Mutations in a minibinder against a Micrococcales mismatch-specific DNA glycosylase

The target was a mismatch-specific DNA glycosylase from Micrococcales, or possibly one domain of it.

Target sequence: MLPDLLAPGLRAVFCGTAPGLASAARGHYYAGPGNRFWPFLHEAGIVPEPLGPEDDSRVLAHGIGLTDLVKTLAQSHDRGLPYDVPALAAKVAAHRPAWIAFTSKEAGMQAARWLGRPRPGLGEQGWTFEGARVFVLPSPSGRNQGRAAYDGRATRLAWWSELGRLLG

Starting binder sequence: STLEELEQIREEVEAIRGTEMYLPVLLSYLEVLPLMIKNLEKNGIKLTEEEYKAFDDLFKEVQAAVAKYRRENS

Predicted complex (target, then binder):
Amino acid sequence: MLPDLLAPGLRAVFCGTAPGLASAARGHYYAGPGNRFWPFLHEAGIVPEPLGPEDDSRVLAHGIGLTDLVKTLAQSHDRGLPYDVPALAAKVAAHRPAWIAFTSKEAGMQAARWLGRPRPGLGEQGWTFEGARVFVLPSPSGRNQGRAAYDGRATRLAWWSELGRLLG
Amino acid sequence: STLEELEQIREEVEAIRGTEMYLPVLLSYLEVLPLMIKNLEKNGIKLTEEEYKAFDDLFKEVQAAVAKYRRENS
């Protein structure tokens, strides 16, 4: 499984559901074939230089952390995952990032459900998670492409770019 | 399950057929599929004979898809 990449006071922590088999096998976050996480991070202006999966530990130098809701298994689909939202809450409370960015609607929904809130759409949420502001991103997975729209925007990058603007 | 994960790979690959990402993704799966087996074993997961066959079948399917693509787009 992939270790958490966390430090105190980050600009943002990105949180997915679980690492896929390819990412787990390669030992790096978002390393599945066709995954757009790393290109989006740069194209959205969140990091100043292009990074790849092999650079995942370097995100901390840019004020970015990475974790997942499930740390105990690798799976590319969301079916039957043992989500651990309380563990995420403890990590966010301990590290106090300015933002938590969920890398899919499913990940965001788990956090919202745990707080007793309705299913979220993409974008900035009107609620906080353990003091962090919340953004829900369209999944960067290669499986989440070719759609006509993503909650009213033409591209996934439009949402990633909005987060980039909010992070400053 | 492992078998579900392999089926999801087939679905993903089919969904991107005809896009510019098809060949790069196929080539990347040829690299990572053997690593998936090694990583599962390293983590103490004993693969069944059915699961080993499923990995081998998918690897051969991806190899055949690469060969077919290159013949048709040379």
């Amino acid at each position: 499984m992939l270790p958490d990449l966390l430090a105190p006071g980050l600009r943002a922590v990105f949180c997915g559901t679980a690492p896929g088999l390819a990412s787990a096998a390669r030992g790096h976050y978002y390393a599945g074939p066709g995954n757009r996480f790393w290109p989006f991070l740069h194209e959205a202006g969140i990091v100043p230089e292009p990074l790849g999966p092999e650079d995942d530990s370097r995100v901390l130098a840019h004020g970015i952390g990475l974790t997942d809701l499930v740390k105990t298994l690798a799976q590319s689909h969301d079916r039957g995952l043992p989500y651990d939202v309380p563990a995420l809450a403890a990590k966010v409370a301990a590290h106090r990032p300015a933002w938590i960015a969920f890398t899919s609607k499913e990940a965001g929904m788990q956090a919202a459900r745990w707080l007793g809130r309705p299913r979220p759409g993409l974008g900035e949420q009107g609620w906080t998670f353990e003091g962090a502001r919340v953004f829900v991103l369209p999944s960067p997975s290669g499986r989440n492409q070719g759609r006509a729209a993503y909650d009213g925007r033409a591209t996934r990058l439009a949402w990633w770019s909005e987060l980039g603007r909010l992070l400053g | 399950s492992t078998l579900e994960e392999l089926e999801q790979i087939r679905e993903e690959v089919e969904a991107i057929r005809g896009t510019e990402m098809y060949l790069p993704v196929l080539l990347s799966y040829l690299e990572v599929l053997p690593l998936m087996i090694k990583n599962l074993e390293k983590n103490g997961i004993k693969l069944t004979e059915e699961e080993y066959k499923a990995f081998d079948d998918l690897f051969k399917e991806v190899q055949a898809a690469v060969a077919k693509y290159r013949r048709e787009n040379s």

All structures, and all judgments of whether a mutation strengthened, weakened or maintained binding, came from computation rather than measurement.

Round 1. E12W/V32W scored far below the starting design, and the model could no longer place the binder with confidence. Binder E12, on helix 1, had only grazed target P33, G142 and R143, whereas V32, on helix 2, had nestled against target A22, R26 and P33. Tryptophan may have been too bulky for the space valine filled, although neither mutation was tested alone. The starting design remained the running best.

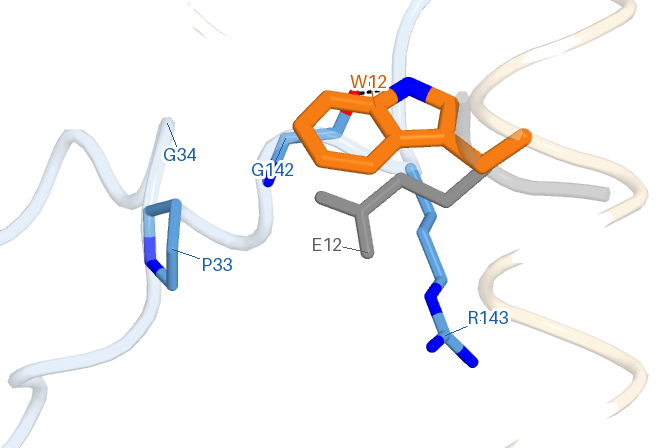
E12W near target P33, G34, G142 and R143, with the old side chain in gray, the new one in orange and target residues in blue. Dashes in these pictures mark polar contacts in a single prediction; only those that persist from model to model count as bonds in the text.

Round 2. S1G outperformed the starting design in silico and became the running best. The N-terminal serine had made no lasting contact, and glycine only brushed target Q75. Elsewhere, binder E5 gained contact with target G20 and a hydrogen bond to the backbone of target L21, and binder L40 settled against L21. Any benefit was probably indirect, perhaps a small adjustment in how the helices sat.

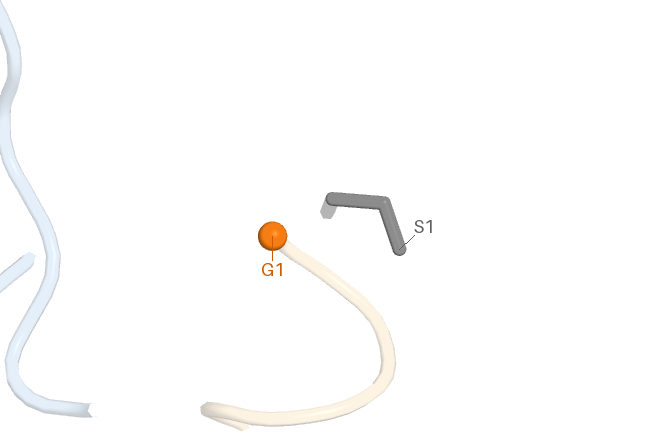
S1G, with no target residue near enough to be drawn.

Round 3. I16F/S28D gave stronger predicted binding than the running best and was carried forward. On helix 1, isoleucine had rested against target Q145, and phenylalanine also reached target G34 and G142, whose lack of side chains can leave room for a flat ring. On helix 2, aspartate turned serine's hydrogen bond with target R26 into a salt bridge and stayed against target P33. Binder A15 gained a backbone hydrogen bond to Q145, while E5 lost its recently acquired contacts and E12 lost contact with G142. Either mutation, or both, could have supplied the gain.

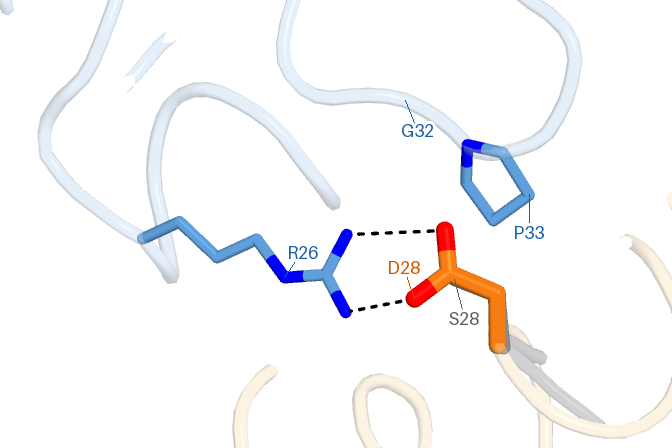
S28D beside target R26, G32 and P33.

Round 4. E31D scored level with the running best and was not kept. Binder E31, on helix 2, had formed a salt bridge with target R26, which the shorter aspartate scarcely reached, while binder E12 regained contact with target G142. The bridge appeared dispensable, possibly because binder D28 already paired with the same arginine.

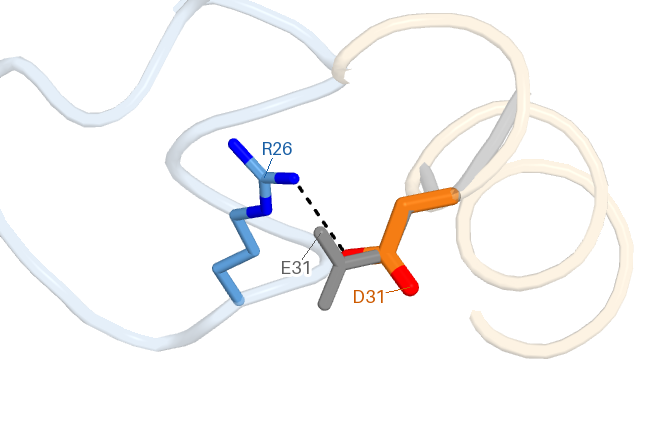
E31D beside target R26.

Round 5. E49P left predicted binding essentially unchanged and was not adopted. This position on binder helix 3 made no lasting target contact as either residue. Proline can disrupt a helix, but no cost was evident here.

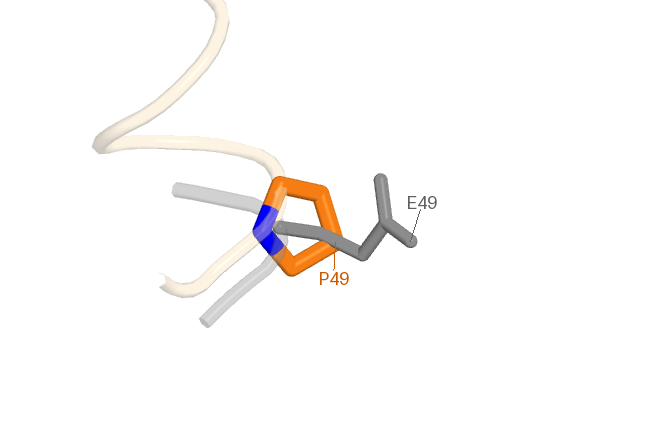
E49P, with no target residue in drawing range.

Round 6. E4K/Y29L was far less likely to bind, by the model, which found no reliable placement for it. Binder E4, on helix 1, had lain against target H77 and formed a salt bridge with target R79, while Y29, on helix 2, had rested on target P33. Lysine may have been repelled by the arginine, and leucine lacked the aromatic face that often suits proline. The two effects could not be separated, and both mutations were discarded.

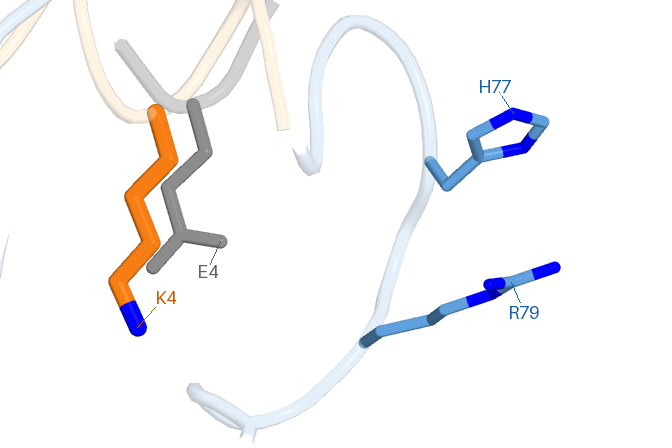
E4K near target H77 and R79.

Round 7. D28F/E31W underperformed the running best by a wide margin in silico and was rejected. No dependable bound arrangement emerged. Both binder carboxylates had paired with target R26, and D28 had also touched target P33. Since losing the E31 bridge alone had been tolerated in round 4, the likelier causes were removal of both charges, crowding by the large rings, or a combination.

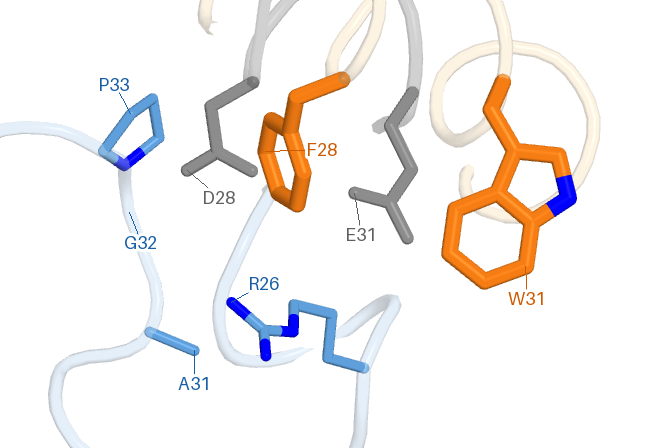
D28F/E31W near target R26, A31, G32 and P33.

Round 8. V13I scored about the same as the running best, which was retained. Although on binder helix 1, neither valine nor isoleucine engaged the target consistently, so the added methyl group had no evident role at the interface.

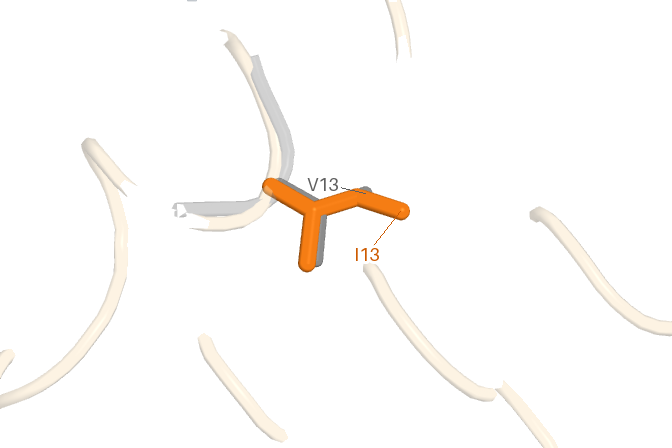
V13I, with no target residue close enough to appear.

Round 9. E4Q/V25G gave much weaker predicted binding and was dropped. Neutral glutamine lost binder E4's contacts with target H77 and R79, and glycine, on helix 2, kept only a trace of valine's contact with target P33. The binder moved, and its E5 lost both packing and hydrogen bonds with target S76. New contacts from binder Q8 to target L21 and the S76 backbone, and a salt bridge from binder E11 to R79, evidently did not compensate. Lost charge, lost packing and glycine's weak helix preference were all plausible contributors.

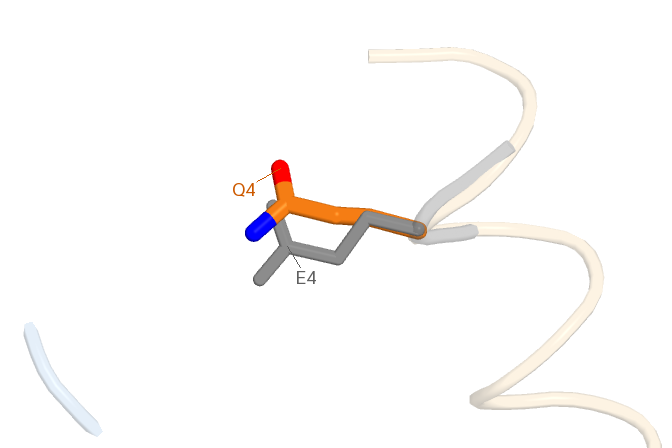
E4Q, with the previous binder superimposed on the new pose and no target residue near enough to be drawn.

Round 10. E4R scored below the running best and was set aside. Arginine held neither of glutamate's contacts with target H77 and R79, the binder was repositioned, and binder E5 again let go of target S76. This single mutation suggested that an acid at position 4 helped seat helix 1 beside the basic R79, a reading consistent with the lysine and glutamine variants.

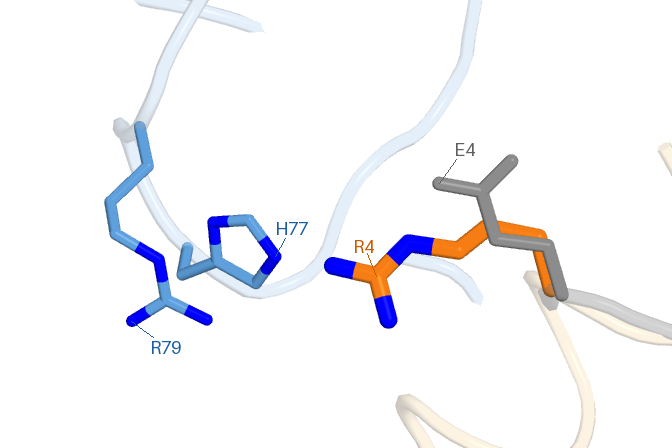
E4R near target H77 and R79, with the previous binder superimposed on the new pose.

Round 11. E4W/D28V was much less likely to bind, by the model, and was not carried forward. Tryptophan only skimmed target H77 and R79, and valine lay against target R26 and P33 without offering a charge, so each position lost its salt bridge. In the altered pose, binder E5 left target S76, while binder Q8 reached target L21 and the S76 backbone, and binder Y29 met target A22. Hydrophobic contact seemed a poor substitute for the charge pairs, though the cost of each mutation was unknown.

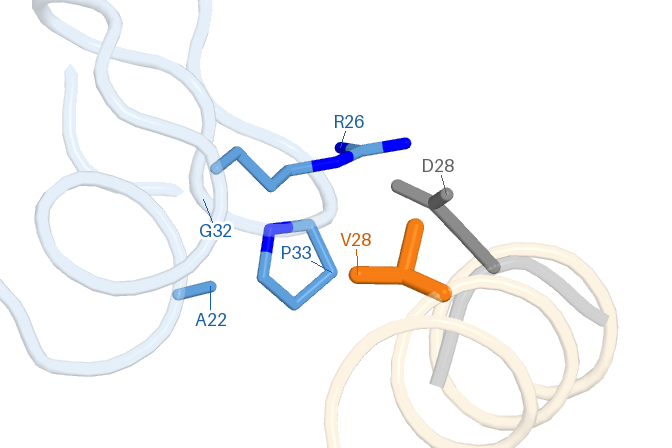
D28V among target A22, R26, G32 and P33.

Round 12. F16T/L40M underperformed the running best in silico and was discarded. Threonine gave up the ring's packing against target G34 and G142 and hardly reached Q145, and binder A15 lost its backbone hydrogen bond to Q145. On helix 2, methionine lost the marginal contact that leucine had made with target L21, while binder E4 gained a hydrogen bond to target H77. The contacts pointed to position 16 as the larger loss, but it was not tested alone.

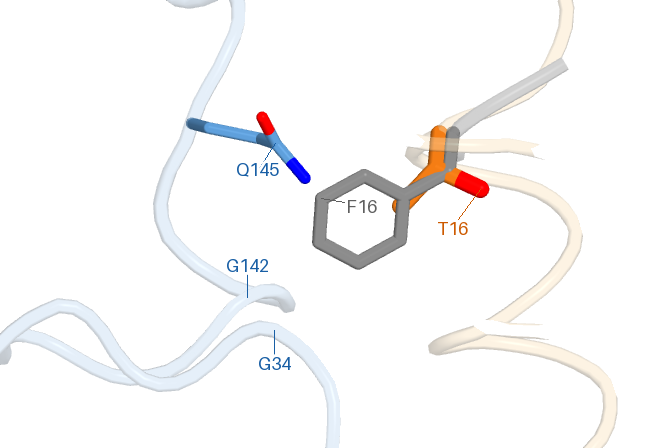
F16T near target G34, G142 and Q145.

Round 13. E12D/D28V scored far below the running best and was rejected. Binder E12 had lain against target R143, and aspartate formed a salt bridge with it. Valine at position 28 again touched target R26 and P33 but could not pair with the arginine. The binder shifted, its E4 parted from target H77 and R79, and its E5 lost the hydrogen bond to the target S76 backbone. A second large drop involving D28V cast suspicion on that mutation without isolating it.

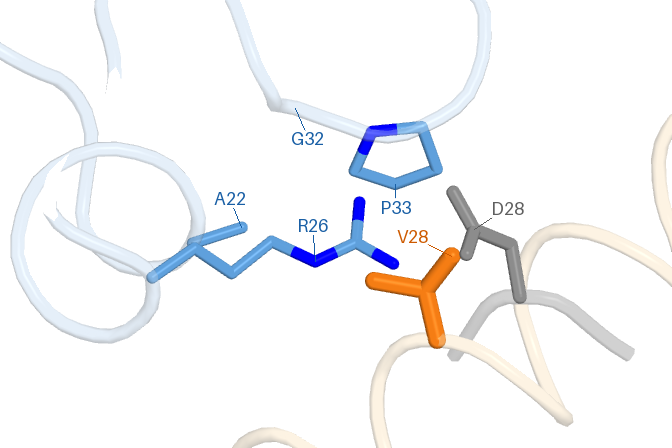
D28V, from the E12D/D28V variant, among target A22, R26, G32 and P33.

Round 14. Q8E/N73H made no appreciable difference to predicted binding and was not kept. On helix 1, glutamate preserved glutamine's contact with target H77 and added salt bridges to target R79 and R143, while binder E12 regained contact with target G142. Position 73, on helix 3, stayed clear of the target. The extra bridges brought no net gain, perhaps because exposed charge pairs barely repay the cost of shedding water.

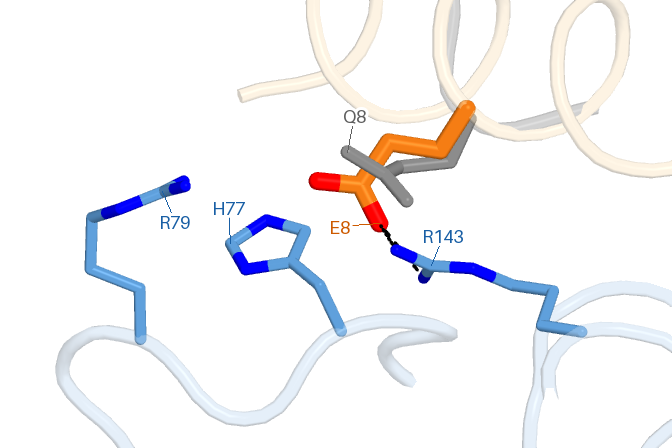
Q8E near target H77, R79 and R143.

Round 15. M36A gave weaker predicted binding than the running best and was dropped. Methionine, on helix 2, had covered target L21 and A22, whereas alanine reached only L21. Binder V32 also lost contact with target R26, and binder A15 lost its hydrogen bond to target Q145, although binder Q8 gained contact with target R143. This single mutation suggested that the nonpolar patch on the target helix favored a long hydrophobic side chain.

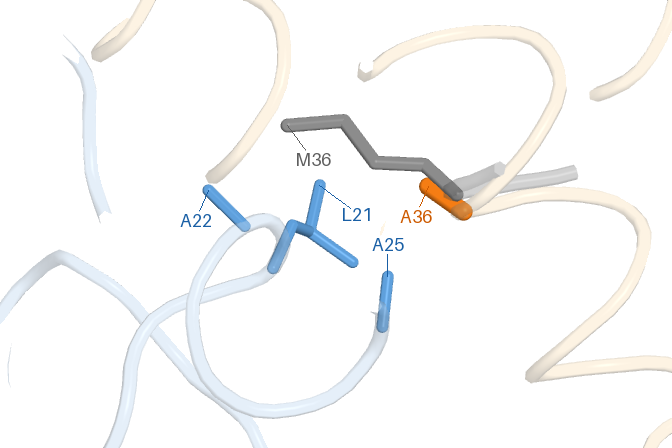
M36A near target L21, A22 and A25.

Round 16. A15G/M21E scored above the running best and replaced it. Glycine, on helix 1, preserved alanine's backbone hydrogen bond to target Q145, and binder position 21, on helix 2, made no lasting contact before or after. Binder E5 gained a salt bridge with target R143 and binder E12 regained contact with target G142, while binder E4 lost its bridge to target R79. Helix 1 may have settled more favorably against the loop carrying R143, but the mutated residues' own contacts did not explain the gain.

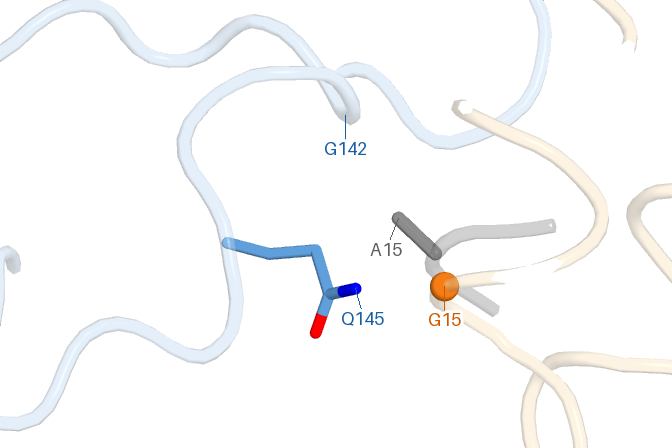
A15G beside target G142 and Q145.

Round 17. E12F/N39Q underperformed the running best in silico and was not adopted. Phenylalanine kept glutamate's packing against target G142 and R143 and added P33, but forfeited the salt bridge with R143. On helix 2, glutamine extended asparagine's contact with target A25 to L21 and A24. Binder D28 gained a backbone hydrogen bond to target R26, and binder L40 met L21. However, binder E5 lost L21 and its own bridge to R143, and binder G15 lost its hydrogen bond to target Q145. The added packing apparently did not offset the polar losses.

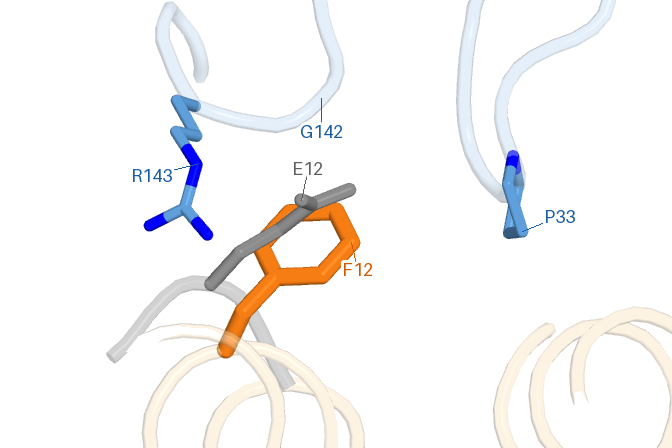
E12F near target P33, G142 and R143.

The best design overall was that of round 16, carrying S1G/A15G/I16F/M21E/S28D. It scored far above the starting design, and its interface was predicted with confidence.

Final binder sequence: GTLEELEQIREEVEGFRGTEEYLPVLLDYLEVLPLMIKNLEKNGIKLTEEEYKAFDDLFKEVQAAVAKYRRENS

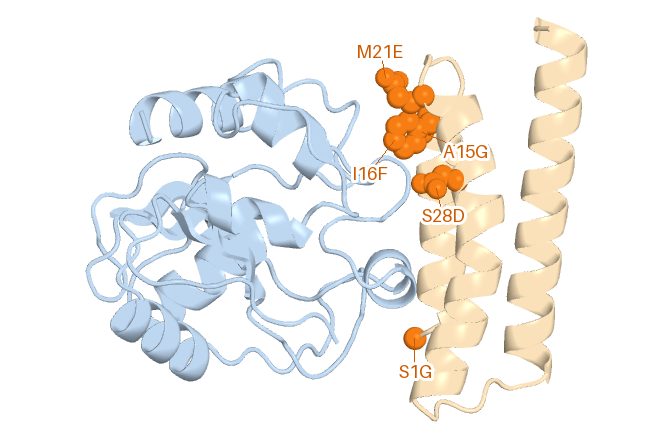
The whole final complex, with the target in pale blue, the binder in pale orange and side chains that differ from the start as orange spheres.

Taken together, the predictions favored a binder that combined nonpolar packing with acids facing the target's arginines. On binder helix 2, V25, Y29 and V32 gathered around target P33, V32 and M36 covered target A22, M36 also covered L21, and N39 rested against A25. The need for a substantial hydrophobic side chain was shown most directly at position 36. Aspartate was favored at position 28, opposite target R26, whereas the neighboring bridge from E31 was expendable.

On binder helix 1, the favored arrangement placed an aromatic ring at position 16 against target G34, G142 and Q145, with the backbone of position 15 hydrogen bonded to Q145, and glutamates at positions 5 and 12 paired with target R143. Glutamate at position 4 was preferred to arginine, and every variant that replaced it scored lower, although its bridge to target R79 was absent from the final model.

The predictions argued against a positive charge at position 4 and against trimming M36. With less certainty, since these mutations came in pairs, they also disfavored shrinking positions 16, 25 or 29, removing the acid at 28, and placing bulky aromatics at 12, 28, 31 or 32. Additional salt bridges or broader contact did not by themselves ensure stronger predicted binding.